Design review of an antibody Fv against a Marinilactibacillus protein

The target was the Rho termination factor N-terminal domain-containing protein of Marinilactibacillus psychrotolerans, possibly just one domain of it.

Target sequence: MEDKQYVAVEYFRDMEDENTEYDFGTIYPREGVDVPEERIQSLLTGKNRRNKKMIMEIKRLDPKLSKEEELEALKVDELKELAEQKEVEYDSKTTKPQLIKALLEAKE

Starting Fv: VH: EVQLVESGGGLVQPGGSLRLSCAASGFTVSDYPMHWVRQAPGKGLEWVGALFPSGRTSYNSNLKSRFTISRDTSKNTVYLQMNSLRAEDTAVYYCARNGGLIFDYYFDYWGQGTLVTVSS VL: DIQMTQSPSSLSASVGDRVTITCRASESIIDDLSWYQQKPGKAPKLLIYNANNLQSGVPSRFSGSGSGTDFTLTISSLQPEDFATYYCKQDWMLPMTFGQGTKVEIK

Predicted starting complex, target first:
């Protein structure tokens, strides 16, 4: 696997992989699954039925990291994208720690 | 022009096996999810299973151990291998193409079907 | 598994009538529902996808509506060629499931 890794930025069910559910902030794809490049591009670009980006590319994360550690590894722009998708409020003064705390407390 | 043509149906004894073929033209079978659907005489439609572009398969749980879906991309053909056939497997078997974009799961093209009869 | 229940099981109507067929899902499928027409001895044909989108080449007298659990197929002015059985299918999760069908007879 190359260094590319993805995280879900929308909830979706993957019917093509036994109805696997991805909540926002979950690493995509799940361990052990290979996904065709065309599907990756559809999910990245929003050229899909939902007309939304469903995943975004991130720097590869250590799979043993906790959810808090995974969020800490993301850039502020990535955290803001997650916050918007989860309906978590923030403004121009919201700090990265505040944003991470809000994302950890958000209901699924 | 998109076309799907099933073949391989016929009369078979209980416990026997058949392989059905679905020859496709006008598109590449590995680019679309492909499905099998069956219809017993005088009955409704029942989803049998699917083969996705990734190569993954899924089956109706009632059929999982006896039926296998595969493809041969060089022949642009999808197969349904049916083993340990029972009388209740008697049906017309259709192949169908999954249309649309990612997250669409409607069937935009269907073959004309092939009849499988399981009887002594 | 999501159960799909169609109503009525059959109906008779005259040419020109407005015909309504309903389909109910046992749990919400949002708008992931498709409708198919099947004439005797023929394969099913897609009419409506994603609850309310008309497939290319299907006459505009066909329309679909609904969301959640309750869906409707409407034929605004029934034609002789509309004699067929109609099926809904939920496209939301595996295993995909069909309604039991509605037979439309023209009188």
């Amino acid at each position: 696997m190359e260094d590319k890794q993805y995280v879900a930025v929308e909830y979706f069910r993957d019917m093509e992989d036994e109805n696997t559910e991805y909540d926002f902030g979950t690493i995509y794809p799940r361990e052990g699954v290979d996904v065709p490049e065309e599907r990756i591009q559809s999910l990245l670009t929003g050229k899909n039925r939902r007309n939304k980006k469903m995943i975004m590319e991130i720097k590869r994360l250590d799979p043993k990291l906790s959810k808090e550690e995974e969020l800490e590894a993301l850039k502020v722009d990535e955290l803001k994208e997650l916050a918007e998708q989860k309906e978590v409020e923030y403004d121009s003064k919201t700090t990265k720690p505040q944003l991470i705390k809000a994302l950890l407390e958000a209901k699924e | 022009e998109v076309q799907l043509v099933e073949s391989g149906g016929g009369l078979v004894q209980p416990g026997g096996s058949l392989r059905l073929s679905c020859a496709a033209s006008g598109f590449t079978v590995s680019d679309y999810p492909m499905h099998w659907v069956r219809q017993a005489p005088g009955k409704g439609l029942e989803w049998v299973g699917a083969l996705f572009p990734s190569g993954r398969t899924s089956y109706n749980s009632n059929l999982k151990s006896r039926f296998t879906i595969s493809r041969d991309t060089s022949k642009n053909t999808v197969y349904l291998q049916m083993n340990s056939l029972r009388a209740e497997d008697t049906a017309v078997y259709y192949c169908a193409r999954n249309g649309g974009l990612i997250f669409d799961y409607y069937f935009d093209y269907w073959g004309q079907g092939t009849l499988v009869t399981v009887s002594s | 598994d999501i159960q799909m229940t169609q109503s009525p099981s059959s109906l008779s109507a005259s040419v020109g009538d407005r015909v309504t067929i309903t389909c109910r899902a046992s749990e919400s499928i949002i708008d992931d529902l498709s409708w198919y027409q099947q004439k005797p001895g023929k394969a099913p044909k897609l009419l409506i996808y994603n609850a309310n989108n008309l497939q290319s080449g299907v006459p505009s007298r066909f329309s679909g509506s609904g969301s959640g659990t309750d869906f409707t197929l409407t034929i605004s002015s029934l034609q002789p060629e509309d004699f067929a059985t109609y099926y809904c299918k939920q496209d939301w999760m595996l295993p995909m499931t069909f309604g039991q069908g509605t037979k439309v007879e023209i009188k």

Every structure and binding outcome here was computed, and nothing was measured. The prefixes H: and L: mark the binder's heavy and light chains, and unprefixed residues belong to the target. Numbering is sequential along each chain.

The site combined strand residues F12, R13 and N19, an acidic loop from M15 to E18, helical residues R39, S42 and L43, and a basic loop containing N48, R49 and R50. CDR-H2 faced the acidic loop and P36, CDR-H3 reached the helix and both loops, and the light chain met R13, M15, N19 and R49. Each mutant was made from the best design so far, the incumbent, and compared with it.

Mutant 1. H:D104V replaced a CDR-H3 aspartate that lay against R49. Predicted affinity fell. Valine still touched R49 and L:M93 reached N19, but H:L101 lost N48 and R49. Removing a negative charge beside the arginine may have loosened this part of the loop.

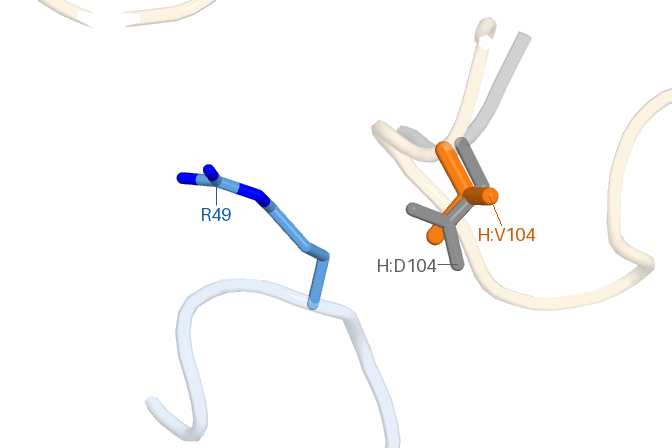
H:D104V beside R49, with the old side chain gray, the new one orange and target residues blue. Here and below, any dashes link polar atoms that lie close in one sampled model; the text follows the consensus of the predictions, so the two can differ.

Mutant 2. H:S58Y changed a CDR-H2 serine with no steady target contact, while H:D104Y changed the aspartate beside R49. The pair was predicted to be very harmful. No reliable binding arrangement emerged. Like valine, tyrosine removed the charge at H:104, though bulk at either position could also have contributed.

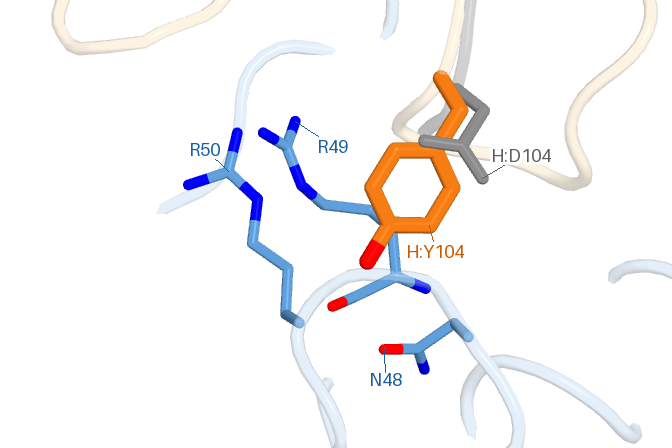
H:D104Y, laid onto the incumbent's pose, with N48, R49 and R50.

Mutant 3. H:R56K was combined with H:F103A. The CDR-H2 arginine had formed a salt bridge with D17 near the like-charged R30, and the CDR-H3 phenylalanine had nestled among F12, L43, N48, R50 and M54. The modelled interaction became much weaker, and the Fv's placement was uncertain. Loss of the ring from its partly hydrophobic pocket seemed the likelier cause, although this pair alone could not establish that.

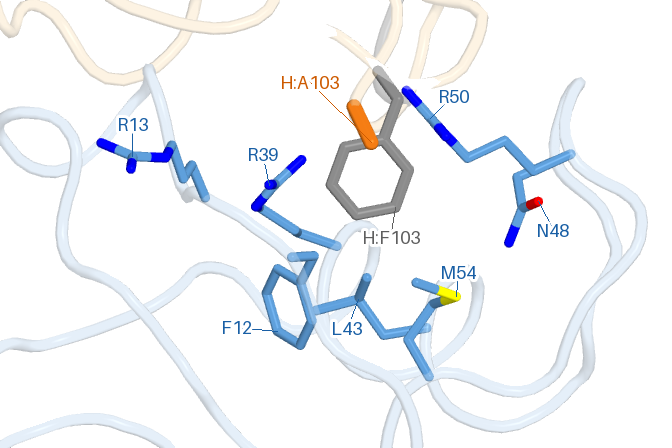
H:F103A with F12, R13, R39, L43, N48, R50 and M54.

Mutant 4. H:Y105L replaced the CDR-H3 tyrosine that rested on M15 and E16 and hydrogen-bonded to E16. Predicted affinity dropped sharply, leaving no dependable model of the complex. Leucine offered neither a flat ring nor a hydroxyl, so packing and hydrogen bonding were probably lost together.

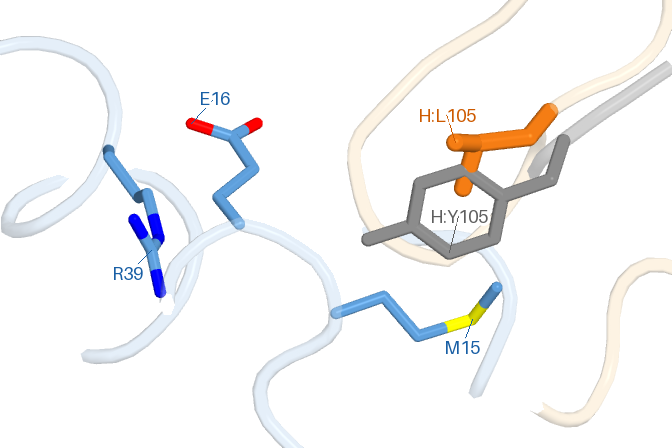
H:Y105L with M15, E16 and R39.

Mutant 5. H:S54T added a methyl group to the CDR-H2 serine touching P36. This was predicted to be harmful. Threonine kept that contact and H:R56 gained packing against D17, so the contacts did not explain the decline.

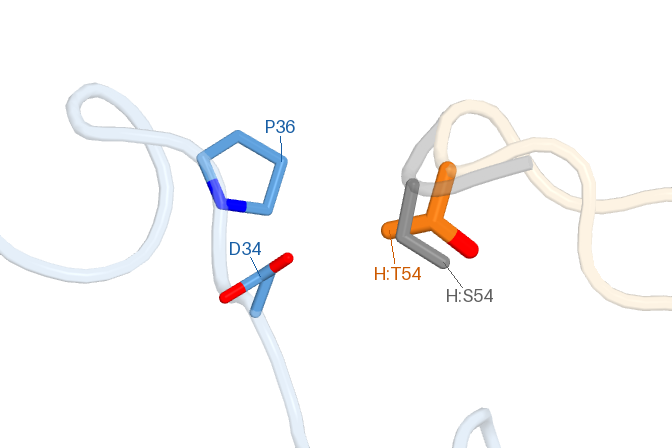
H:S54T with D34 and P36.

Mutant 6. H:F52L replaced a CDR-H2 ring lying against E16, and L:D91E lengthened a CDR-L3 aspartate that only grazed M15. Together they greatly weakened the modelled interaction. The complex could not be placed reliably. Leucine may have covered E16 poorly, or glutamate may have crowded the loop, but the effects were not separated.

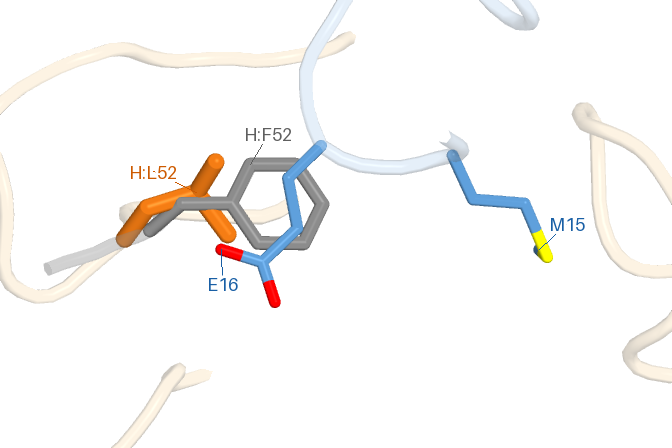
H:F52L with M15 and E16.

Mutant 7. H:R56K alone changed the arginine paired with D17. It was predicted to be harmless but no improvement, and the incumbent stayed. Lysine formed salt bridges with D17 and E18, still near R30, while L:M93 lost R13 and L:M94's position, then leucine, lost its backbone hydrogen bond to N19. Either positive side chain apparently suited the acidic loop, which pointed to H:F103A as the main problem in mutant 3.

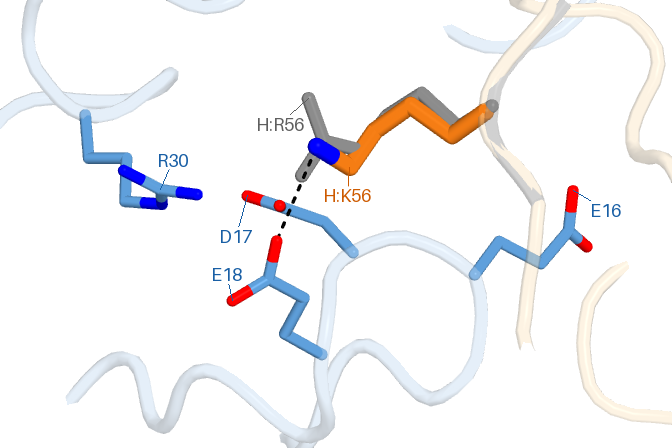
H:R56K with E16, D17, E18 and R30.

Mutant 8. L:D91S shortened and neutralized the aspartate at the fringe of M15. Predicted affinity declined. Serine remained just as marginal a contact, while L:D31 gained a backbone hydrogen bond to R49 and L:M93 lost R13. The aspartate may have mattered indirectly, by shaping CDR-L3.

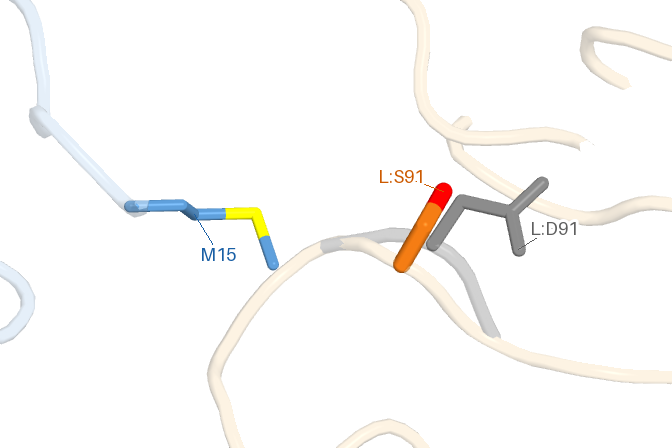
L:D91S beside M15.

Mutant 9. L:L94M replaced a CDR-L3 leucine that contacted M15 and made a backbone hydrogen bond to N19. The modelled interaction got stronger, and this mutant became the incumbent. Methionine kept both contacts, and H:R56 gained packing against D17. A flexible, unbranched hydrophobic side chain perhaps fitted M15 better.

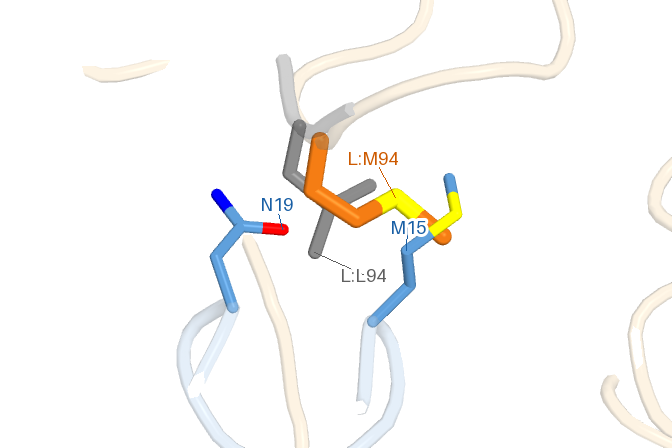
L:L94M with M15 and N19.

Mutant 10. H:L101G removed the CDR-H3 side chain resting on N48 and R49, and H:F103Y added a hydroxyl to the ring among F12, L43 and M54. The combination was predicted to be severely harmful. No trustworthy pose was found. Glycine could have cost packing and loop rigidity, while the hydroxyl could have been awkward to bury.

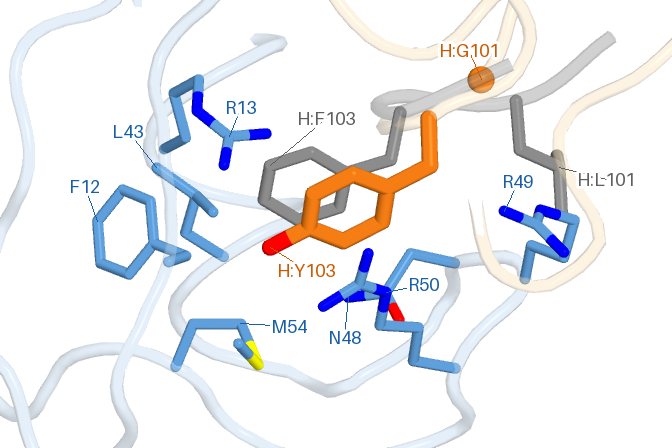
H:F103Y and H:L101G with F12, R13, L43, N48, R49, R50 and M54.

Mutant 11. H:P53M replaced a CDR-H2 proline that brushed E16 and P36, and L:M94H replaced the methionine contacting M15 and N19. Predicted affinity fell steeply. H:M53 found no steady partner. Histidine touched M15, E18 and N19 and kept the backbone hydrogen bond, L:D31 gained bonds to R49 and R50, and L:M96 pressed against M15. These gains left the result unexplained, though losing proline's rigidity or introducing a polar ring might have been costly.

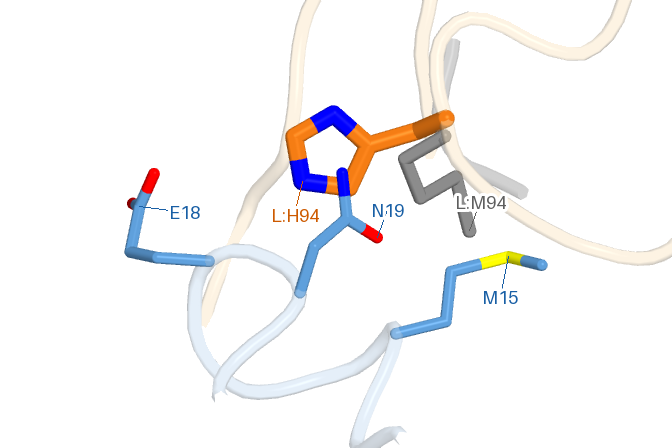
L:M94H with M15, E18 and N19.

Mutant 12. H:L101E charged the position resting on N48 and R49, while L:N50F replaced a CDR-L2 asparagine that touched and hydrogen-bonded to R49. The modelled interaction was far weaker. Glutamate only skimmed K47, N48 and R49, and phenylalanine touched R49 without the hydrogen bond. H:I102 gained L43 and N48 but lost its backbone bond to R49, H:D104 lost R49, and H:D31 sat near the like-charged E38. The pair appeared to disrupt the network holding R49, despite the added negative charge.

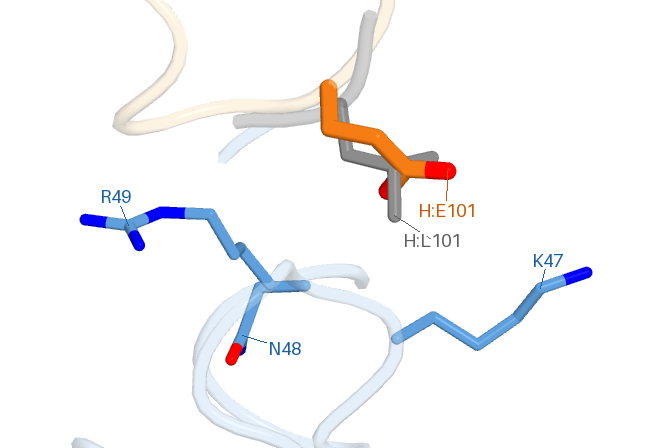
H:L101E with K47, N48 and R49.

Mutant 13. H:I102P replaced a CDR-H3 isoleucine that touched R39 and S42 and bonded to R49 backbone to backbone. L:W92F replaced a CDR-L3 tryptophan that lay against R13 and made a backbone hydrogen bond to it. The pair was predicted to be helpful and joined L:L94M in the incumbent. Proline kept S42 and the R49 bond, and phenylalanine kept the R13 contacts. H:F103 shifted toward R39, away from N48, R50 and M54. A stiffer loop or a better-fitting ring could have accounted for the gain.

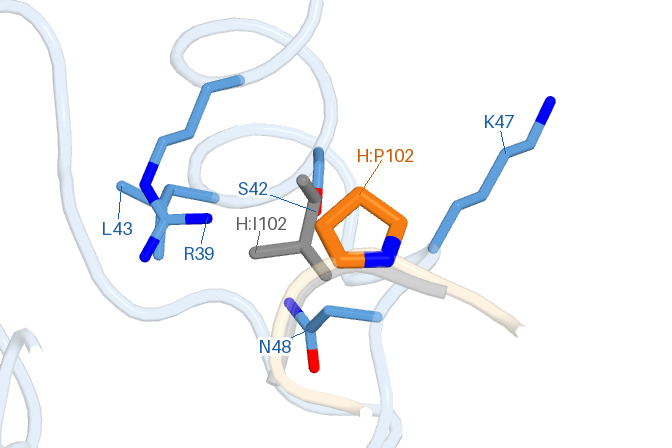
H:I102P with R39, S42, L43, K47 and N48.

Mutant 14. H:F103G removed the ring now contacting F12, R39, L43 and R49, and L:F92Y added a hydroxyl to the ring on R13. Predicted affinity went down. Tyrosine preserved the R13 contacts, whereas glycine made only glancing contact with R39 and R49. The vacated pocket was the likelier cause, although the decline was milder than with alanine in the earlier background.

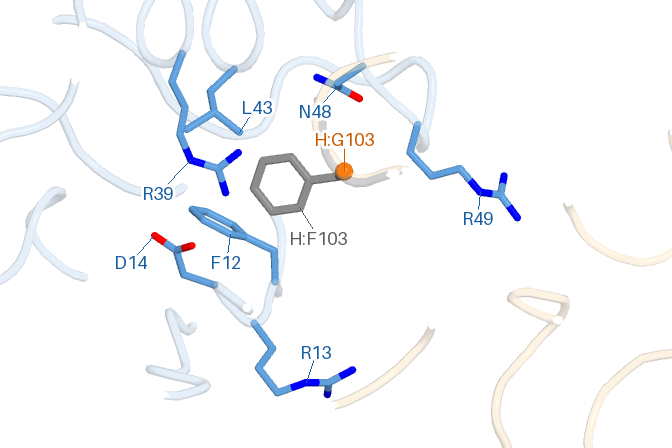
H:F103G with F12, R13, D14, R39, L43, N48 and R49.

Mutant 15. H:P102V replaced the proline touching S42 and bonded to R49, and L:M96L replaced a CDR-L3 methionine at the edge of M15. Predicted affinity rose, and both replacements were kept. Valine contacted R39, S42 and N48 and retained the backbone bond, while leucine remained peripheral. H:F103 left R39 and returned to N48, R50 and M54. Valine may have combined helix packing with a well-seated neighboring ring, but its contribution was not isolated.

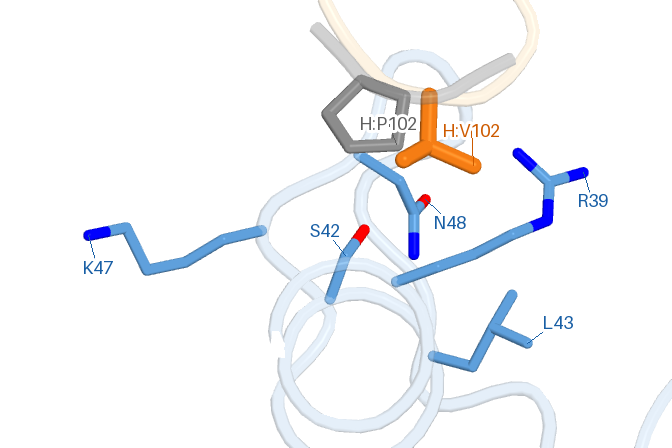
H:P102V with R39, S42, L43, K47 and N48.

Mutant 15 was the best design overall. It differed from the start by H:I102V, L:W92F, L:L94M and L:M96L, and its confidently modelled interface was predicted to bind far better.

Final Fv: VH: EVQLVESGGGLVQPGGSLRLSCAASGFTVSDYPMHWVRQAPGKGLEWVGALFPSGRTSYNSNLKSRFTISRDTSKNTVYLQMNSLRAEDTAVYYCARNGGLVFDYYFDYWGQGTLVTVSS VL: DIQMTQSPSSLSASVGDRVTITCRASESIIDDLSWYQQKPGKAPKLLIYNANNLQSGVPSRFSGSGSGTDFTLTISSLQPEDFATYYCKQDFMMPLTFGQGTKVEIK

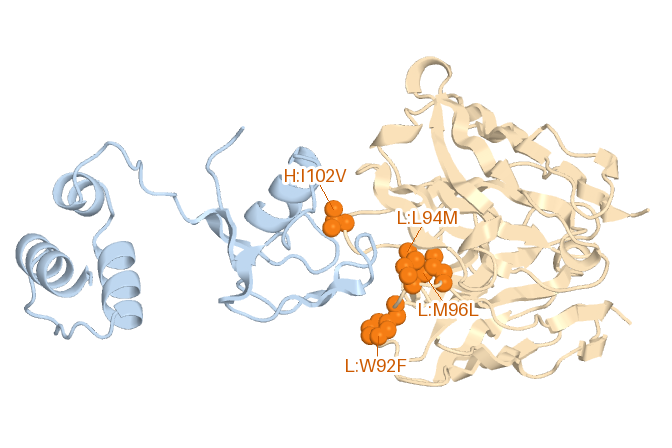
The final complex, with the target pale blue, the binder pale orange and side chains that differ from the start as orange spheres.

The predictions favored a CDR-H3 with phenylalanine at H:103 among F12, L43 and M54, tyrosine at H:105 against M15 and E16, and a compact hydrophobic residue at H:102 that kept the backbone bond to R49. Around R49, the best models retained leucine at H:101, the hydrogen bond from L:N50 and negative charges at H:104, L:31 and L:32. The acidic loop accepted arginine or lysine at H:56, while R13 was met by an aromatic ring at L:92, and M15 favored methionine over leucine at L:94.

The predictions argued against emptying the H:103 pocket, stripping the ring and hydroxyl from H:105, neutralizing H:D104 or L:D91, and enlarging H:S54. Replacements of H:F52, H:P53, H:L101 and L:N50 fared badly only in pairs, so their individual costs remained uncertain. Extra contacts alone did not reliably raise predicted affinity, and the gains came from modest exchanges among nonpolar side chains that preserved the backbone hydrogen bonds.